# Designing a minibinder against a DUF4065 domain-containing protein

A phenylalanine projects from a helix of the target, a DUF4065 domain-containing protein, with a proline, a leucine and several lysines nearby. The starting design, a 79-residue helical minibinder, lays its third and fourth helices against this patch.

Target sequence: MKRVNYEDLVLDLYILRNLNTGGGRKKIAKILFLLEEELLQKNSVGPYYVMKKYPMGPYNNAIKRQLENLSFNGYIKHSNRYWSTSTTEGFIYEIEDLFQEFSWLFNTIDDLIENFGEMNGDDIATYIYSLSSIGSAHKPFDFYEDYEEIINPKKIKNPKQQFLLDDDWYDTLDILLNPKKFLAIKKSLKDCKVGNFTISEESLF

Starting binder sequence: MTREELIKDLREVKERYQEQSYSEYVPEVNRLFDEAEEKIKTADEKYFPIIGIYIFHFGMVLSEEKFLIEYLKALIDEI

Backbone model:
């Protein structure tokens, strides 16, 4: 069964929602890297972006493609930078129990945004370049080869904590994020409330 | 989130629709967007999160005009 990666989607939306002044692609990518790096130090996994050595710092083009897709589909909006919307707010509100379940992750994100959220991308990059040890190879950014993997979350074995949606959360998000499924369920619940108990879904067998 | 933010976001989705569609459905879709806006102007604040979800879904289905119409009607009826 082919599974959509809702983990990265949720984290991207959560970060953008908490960057009230909006965020450029490079700034969002730096926050995602700092999150993956902090979690790596704890042998834990949050986002699933493979961070590589790009000219502008740790990055992956998948982040750009995801942000463009989220904007195209209406999750967020883009002008000079990416912004959350009332749509993002509604989504975040509806899944707030998820944040309690994974508080180890979302508290880490909150702390990162508190510490780095007001910095521009260049200042965050300067901080990253000053670190003596990053990534799985535990070396400075300058010691990596061009486009070398710095962090590959998929290669972290036996993580202490991992952001992975169980089937119930996956199905909930899939319904919430799929207009046709969402509307079909809304219609089904309305039929039950009106007292029309033909039980059409159960009578199929 | 505020009523003004919801209305602004709804208008932006309507503008995106108007930029891409010139089908026979345009008059009804525009009318329903306007009706949804009027409903949001007086909606109880308890509805604001679900209105945000509906606006999100409108943006996802702009090219499926029959479904967009059904979806707009569902919001109008709920709030």
């Amino acid at each position: 069964m082919k599974r959509v990666n809702y983990e990265d989607l949720v984290l991207d939306l959560y970060i953008l929602r908490n960057l009230n002044t909006g965020g450029g692609r490079k700034k969002i990518a730096k926050i995602l890297f700092l999150l993956e790096e902090e979690l790596l130090q704890k042998n834990s996994v949050g986002p699933y972006y493979v961070m590589k050595k790009y000219p502008m710092g740790p990055y992956n083009n998948a982040i750009k493609r995801q942000l463009e897709n989220l904007s195209f589909n209406g999750y967020i909006k883009h002008s000079n930078r990416y912004w959350s919307t009332s749509t993002t707010e509604g989504f975040i509100y509806e899944i707030e129990d998820l944040f309690q379940e994974f508080s180890w992750l979302f508290n880490t994100i909150d702390d990162l945004i508190e510490n780095f959220g007001e910095m521009n991308g260049d200042d965050i990059a300067t901080y990253i370049y000053s670190l003596s040890s990053i990534g799985s190879a535990h070396k400075p950014f300058d010691f990596y080869e061009d486009y070398e993997e710095i962090i590959n979350p998929k290669k972290i074995k036996n993580p202490k904590q991992q952001f992975l949606l169980d089937d119930d959360w996956y199905d909930t998000l899939d319904i919430l994020l799929n207009p046709k499924k969402f509307l079909a369920i809304k219609k089904s619940l309305k039929d039950c409330k009106v007292g029309n108990f033909t039980i059409s879904e159960e009578s199929l067998f | 989130m505020t009523r003004e933010e919801l209305i602004k976001d709804l208008r932006e989705v309507k503008e995106r629709y108007q930029e891409q569609s010139y089908s026979e459905y345009v008059p009804e879709v525009n009318r329903l967007f306007d009706e949804a806006e009027e409903k949001i102007k007086t909606a109880d604040e308890k509805y604001f999160p679900i209105i945000g979800i509906y606006i999100f879904h409108f943006g996802m289905v702009l090219s499926e005009e029959k479904f967009l119409i059904e979806y707009l009607k569902a919001l109008i009826d709920e709030i």

All structures here are computer models, and every effect on binding is predicted from them rather than measured. Mutations are always in the binder, and each variant is built on and compared with the reference, the best design so far.

## 1. M60L/F67N

The binder's Met60 and Phe67 both rest on target Pro179, and Phe67 also meets target Lys180 and Leu183. What happens when they become leucine and asparagine?

Result: The variant ranks lower and cannot be placed reliably on the target. Polar asparagine may suit this largely nonpolar patch poorly, though the two mutations are not tested separately.

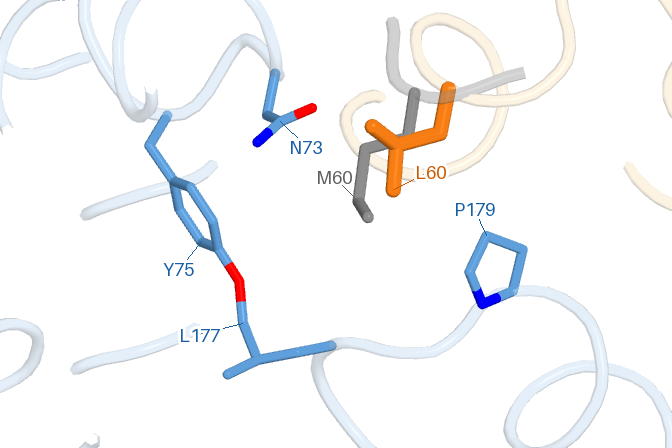
M60L near target Asn73, Tyr75, Leu177 and Pro179, with the old side chain gray, the new one orange and target residues blue. In every panel, a dashed line is a polar contact in that particular model; some don't hold up in repeat predictions, and the text doesn't count them.

## 2. I50L/H57F/E64D

Binder His57 hydrogen-bonds to the backbone of target Leu176 and touches Pro179 and Phe182. Binder Ile50 also meets Phe182, while binder Glu64 pairs with target Lys180. How do leucine at 50, phenylalanine at 57 and aspartate at 64 fare?

Result: By the model, this variant is less likely to bind, and no dependable pose emerges. Phenylalanine cannot supply histidine's side-chain hydrogen bond, which is one possible cause.

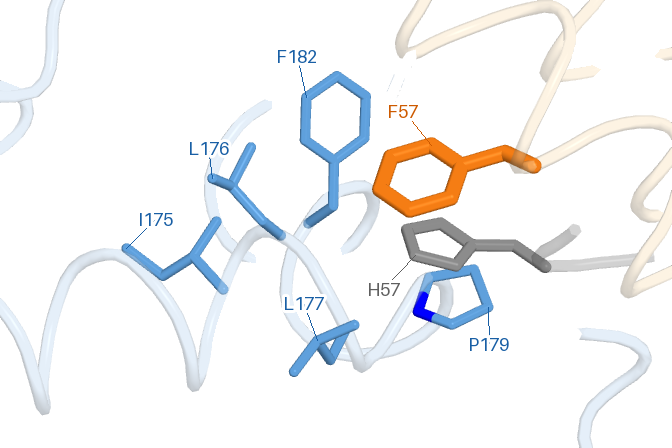
H57F beside target Ile175, Leu176, Leu177, Pro179 and Phe182.

## 3. F67L/Y71M

On binder helix 4, Phe67 covers target Pro179, Lys180 and Leu183, and Tyr71 covers target Pro179, Phe182 and Leu183. What if leucine and methionine replace these rings?

Result: The pair ranks far higher and becomes the reference. Leu67 touches only Lys180, while Met71 keeps the tyrosine's partners. Binder Ile50 now reaches target Lys186, and binder His57 reaches target Leu177 and Asn178. Slimmer nonpolar side chains may let helix 3 settle closer, although neither mutation can be credited alone.

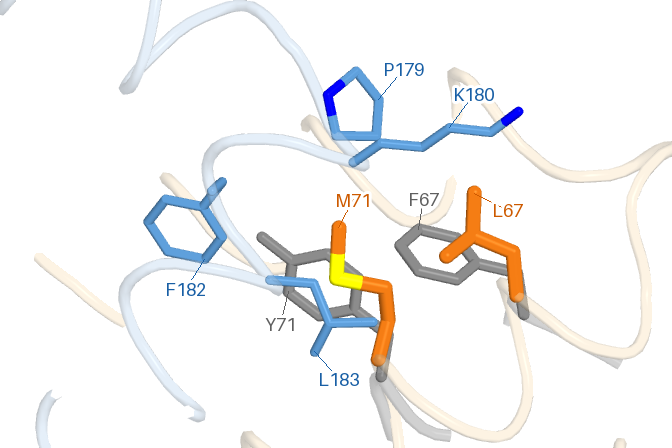
F67L/Y71M with target Pro179, Lys180, Phe182 and Leu183.

## 4. V29I

Val29, in binder helix 2, has no lasting contact with the target. Does the extra carbon of isoleucine matter there?

Result: The mutation is predicted to impair binding. Ile29 also stays off the interface, but contacts change elsewhere: binder Ile50 loses target Lys186, for example, while binder Phe56 gains target Phe91. These mixed changes do not clearly explain the outcome.

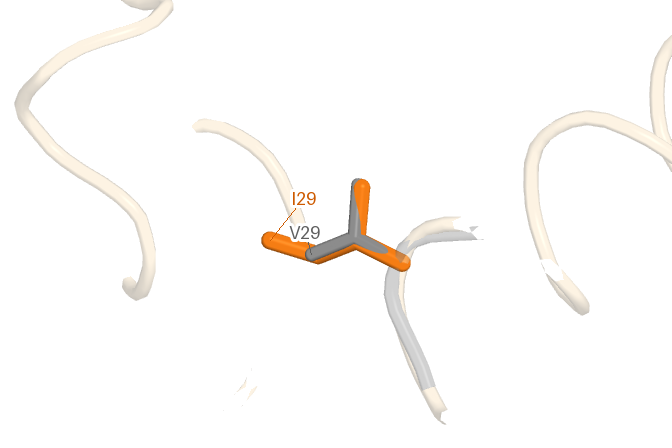
V29I, with the old binder overlaid on the new pose and no target residue near enough to draw.

## 5. I7L/G52R/M60R

Binder Ile7 lies off the interface, the backbone of Gly52 hydrogen-bonds to target Thr87, and Met60 leans on target Pro179. What follows from leucine at 7 and arginines at 52 and 60?

Result: The variant ranks far lower, and the binder shifts on the target. Arg52 lies against target Gly90 and Tyr93, without the Thr87 bond. Arg60 hydrogen-bonds to target Tyr75 and the backbones of Asn73 and Leu177. The new bonds may come at the price of a poorer overall fit, as bulky arginine needs room that glycine does not.

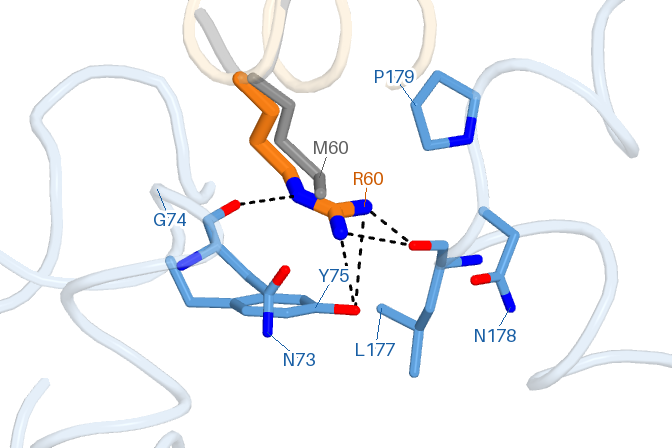
M60R near target Asn73, Tyr75, Leu177 and Pro179, with the old binder overlaid on the new pose.

## 6. E70Y/E78D

Binder Glu70 touches target Leu183 and forms a salt bridge with Lys187, while binder Glu78 forms one with target Lys186. How do tyrosine and aspartate compare?

Result: The model finds this variant far less likely to bind and gives it no trustworthy placement. Tyrosine removes a negative charge and aspartate shortens the reach of another, so poorer pairing with the lysines is a plausible cause.

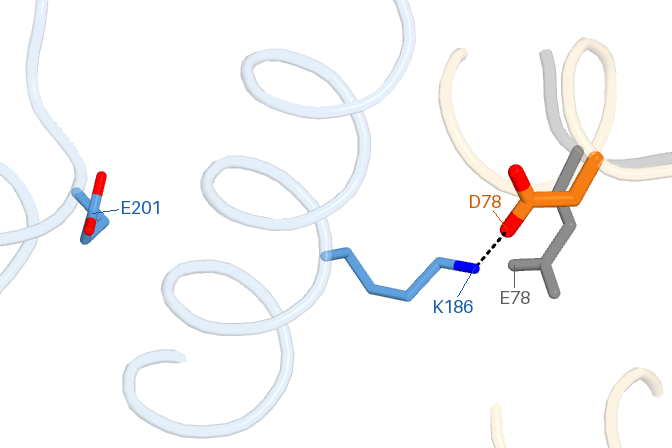
E78D with target Lys186 and Glu201.

## 7. E12Q/L67S

Binder Glu12 only grazes target Lys77, and binder Leu67 sits against target Lys180. What is the effect of glutamine and serine in their places?

Result: Together they are predicted to impair binding. Gln12 still grazes Lys77, but Ser67 has no stable partner. As with asparagine in variant 1, a polar residue at 67 may give up useful nonpolar packing, though the lost charge at 12 could also contribute.

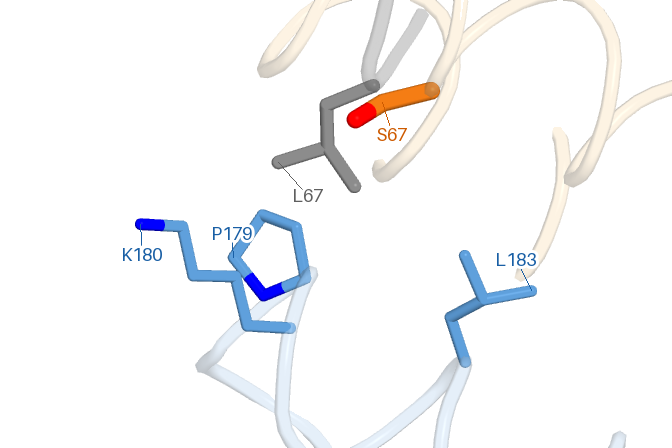
L67S near target Pro179, Lys180 and Leu183.

## 8. I53Y/V61T/E64R

Binder Ile53 nestles among target Gly90, Phe91 and Phe182. The binder's Val61 meets target Pro179, and its Glu64 brushes target Lys180. What do tyrosine, threonine and arginine do here?

Result: The design ranks far lower, and its position on the target is uncertain. Tyrosine may be too large for the space, threonine adds polarity against a proline, and arginine brings positive charge near a lysine. Any of these could be responsible.

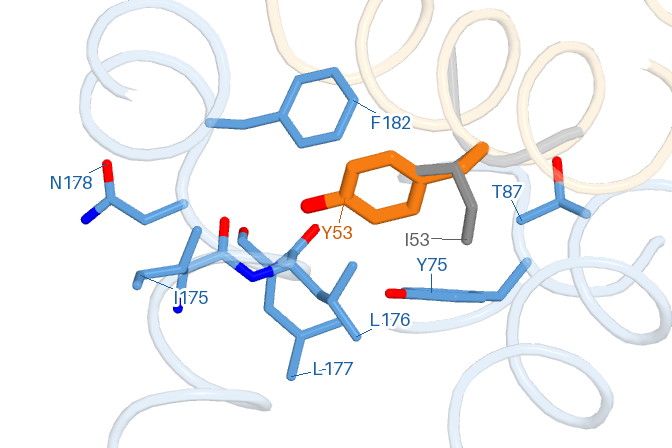
I53Y overlaid on the earlier pose, near target Tyr75, Thr87, Leu176, Leu177 and Phe182.

## 9. M60I/E64D/M71S

In the binder, Met60 touches target Pro179, Glu64 skims target Lys180, and Met71 spans target Pro179, Phe182 and Leu183. How does the design respond to isoleucine, aspartate and serine?

Result: It is more likely to bind, by the model, and all three mutations pass into the reference. Ile60 keeps Pro179 and adds target Tyr75. Asp64 has no regular partner, Ser71 just brushes Leu183, and binder His57 loses target Leu177 and Asn178. The wider packing of branched Ile60 may outweigh these losses, but its effect is not isolated.

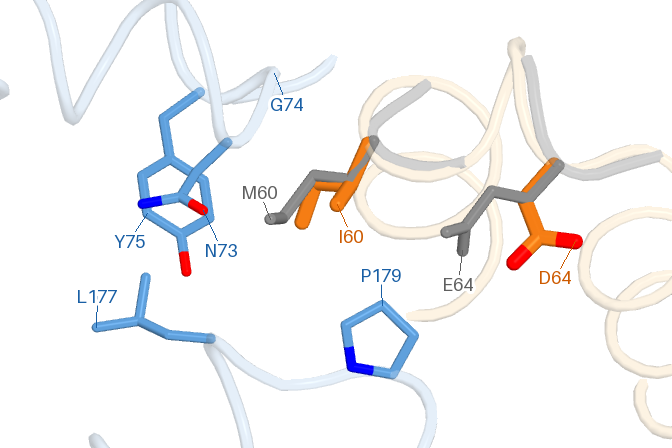
M60I/E64D near target Asn73, Tyr75, Leu177 and Pro179, with the old binder overlaid on the new pose.

## 10. I53G

Binder Ile53 now lies against target Glu94, Leu176 and Phe182. What happens when glycine removes its side chain?

Result: This single mutation is predicted to impair binding severely, and no reliable pose is found. Glycine probably leaves a gap against the target's nonpolar residues, and its flexibility may also loosen helix 3.

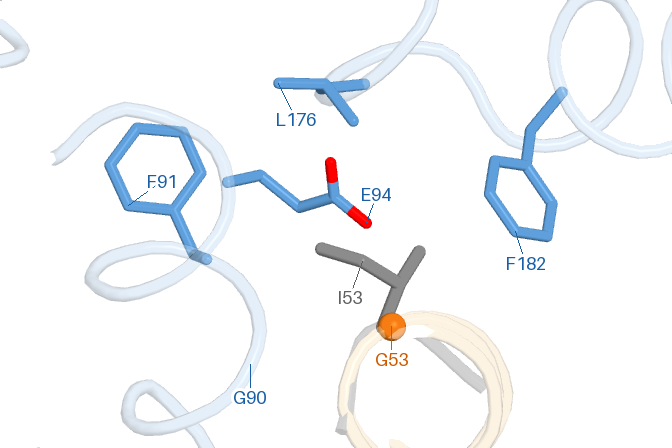
I53G among target Gly90, Phe91, Glu94, Leu176 and Phe182.

## 11. Y54F/G59Y

Binder Tyr54 contacts target Phe182, and binder Gly59 only just reaches target Gly74. What if the first loses its hydroxyl and the second becomes tyrosine?

Result: The variant ranks far lower, with no convincing arrangement on the target. A large ring at 59 may crowd the target loop around Gly74, although a role for the missing hydroxyl cannot be excluded.

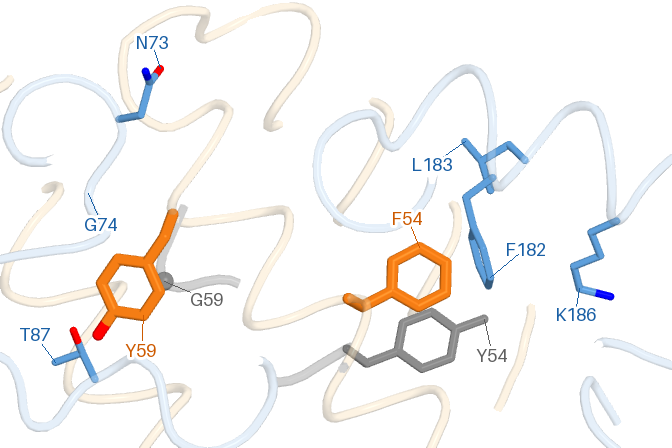
Y54F/G59Y with target Asn73, Gly74, Thr87, Phe182, Leu183 and Lys186.

## 12. V26N

Val26 sits in a binder loop and makes no sustained contact with the target. Does polar asparagine make a difference?

Result: The mutation is predicted to improve binding and joins the reference. Asn26 also stays clear of the target, but binder Arg16 gains a hydrogen bond to target Thr87 as binder Phe56 loses its contact there. The loop may influence how helix 1 sits, though the contacts offer no direct explanation.

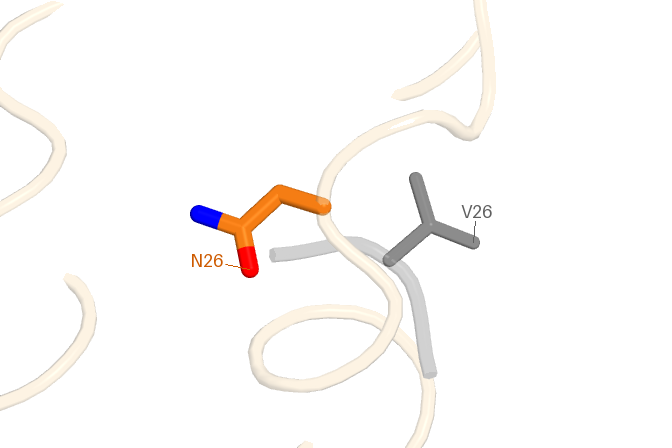
V26N, with no target residue close enough to show.

## 13. R16F/F56Y

Binder Arg16 lies along target Lys77 and hydrogen-bonds to Thr87. Binder Phe56 fits among target Tyr75, Thr88, Phe91 and Leu177. How do phenylalanine at 16 and tyrosine at 56 perform?

Result: By the model, the variant is far less likely to bind. Phe16 loses touch with the target, and Tyr56 meets Tyr75, Thr87 and Thr88 but leaves Phe91 and Leu177. Binder Glu12 also loses its hydrogen bond to target Ser86. Both the missing bonds and a hydroxyl in a largely nonpolar site may contribute.

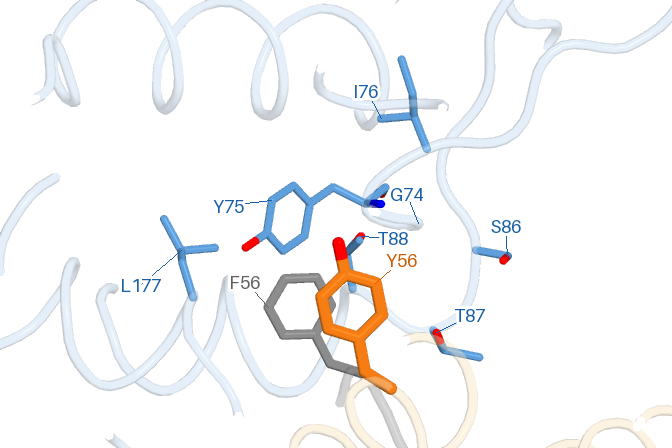
F56Y near target Tyr75, Ser86, Thr87, Thr88 and Leu177.

## 14. K46T/I53N

Binder Lys46 has no consistent target partner, whereas Ile53 contacts target Glu94, Leu176 and Phe182. What comes of threonine at 46 and asparagine at 53?

Result: The pair ranks far lower. Thr46 remains off the interface, and Asn53 only skims target Gly90, Phe91, Leu176 and Phe182. Binder Glu12 and Arg16 lose their hydrogen bonds, though binder Asp9 gains one to target Ser86. Taken with the tyrosine and glycine variants, this suggests that position 53 needs both moderate size and nonpolar character.

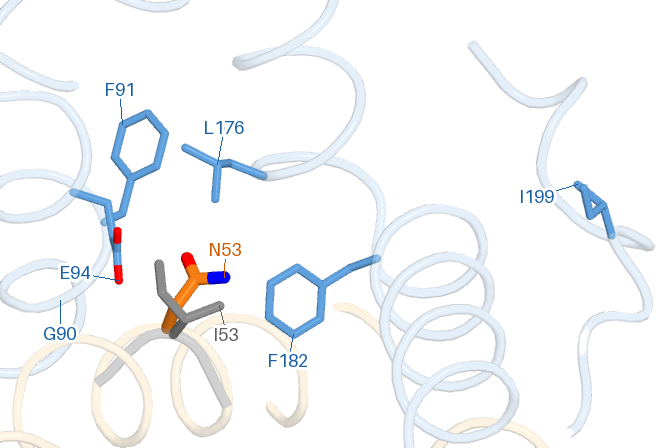
I53N among target Gly90, Phe91, Glu94, Leu176 and Phe182.

## 15. M1F/D9Q

Binder Met1 rests on target Tyr93, and binder Asp9 lightly touches target Ser86, Thr87 and Glu89. What changes with phenylalanine and glutamine?

Result: The mutations are predicted to impair binding. Phe1 spreads over target Glu89, Gly90 and Tyr93, while Gln9 keeps the same faint contacts. The contacts do not account for the decline.

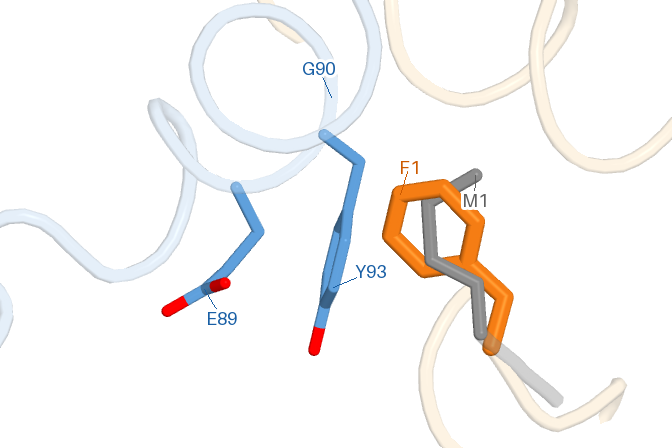
M1F beside target Glu89, Gly90 and Tyr93.

## 16. R31E

Arg31, in binder helix 2, has no persistent contact with the target. Does reversing its charge with glutamate matter?

Result: The variant ranks about the same, and the reference stays. Glu31 is also off the interface. Binder Arg16 loses its hydrogen bond to target Thr87, while binder Ile55 and Phe56 gain contact with that threonine and binder Asp9 with target Ser86. These changes may offset one another.

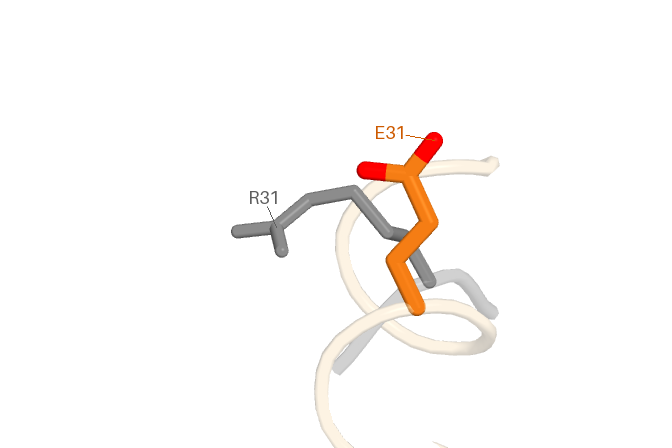
R31E, with no target residue close enough to show.

## The resulting design

The best design is variant 12, which carries V26N/M60I/E64D/F67L/Y71S relative to the start. It ranks far higher than the starting binder, and its interface is predicted with confidence.

Final binder sequence: MTREELIKDLREVKERYQEQSYSEYNPEVNRLFDEAEEKIKTADEKYFPIIGIYIFHFGIVLSDEKLLIESLKALIDEI

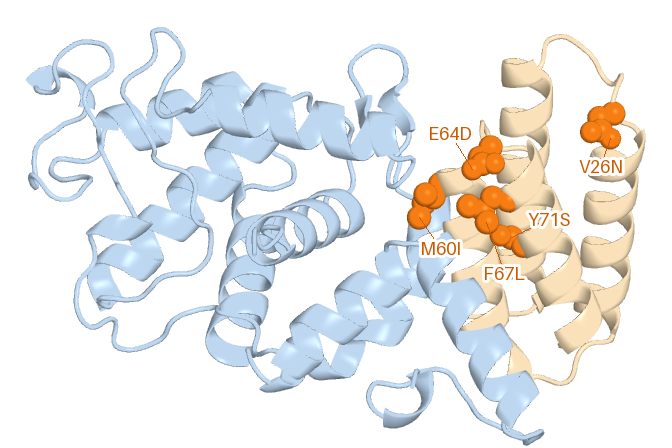
The whole final complex, with the target pale blue, the binder pale orange and side chains that differ from the start as orange spheres.

## What does this target want from a binder?

The predictions favor a mostly nonpolar face on binder helix 3. Its Ile50, Ile53 and Tyr54 gather around target Phe182, its Phe56 meets target Tyr75, Phe91 and Leu177, and its Ile60 and Val61 cover target Pro179. Binder His57 adds a hydrogen bond to the backbone of target Leu176. The evidence is clearest for a medium-sized hydrophobic side chain at 53, since most other positions change only in combination.

Around this core, the favored binder has leucine at 67, a nonaromatic residue at 71, and glutamates at 70 and 78, the latter paired with target Lys186. On helix 1, Glu12 and Arg16 offer hydrogen bonds to target Ser86 and Thr87. Positions off the interface also count, with asparagine preferred to valine at 26 and valine to isoleucine at 29.

The predictions disfavor designs with glycine, asparagine or tyrosine at 53, bulky replacements for Gly52 or Gly59, or small polar residues at 67. Added contacts alone do not assure a higher rank.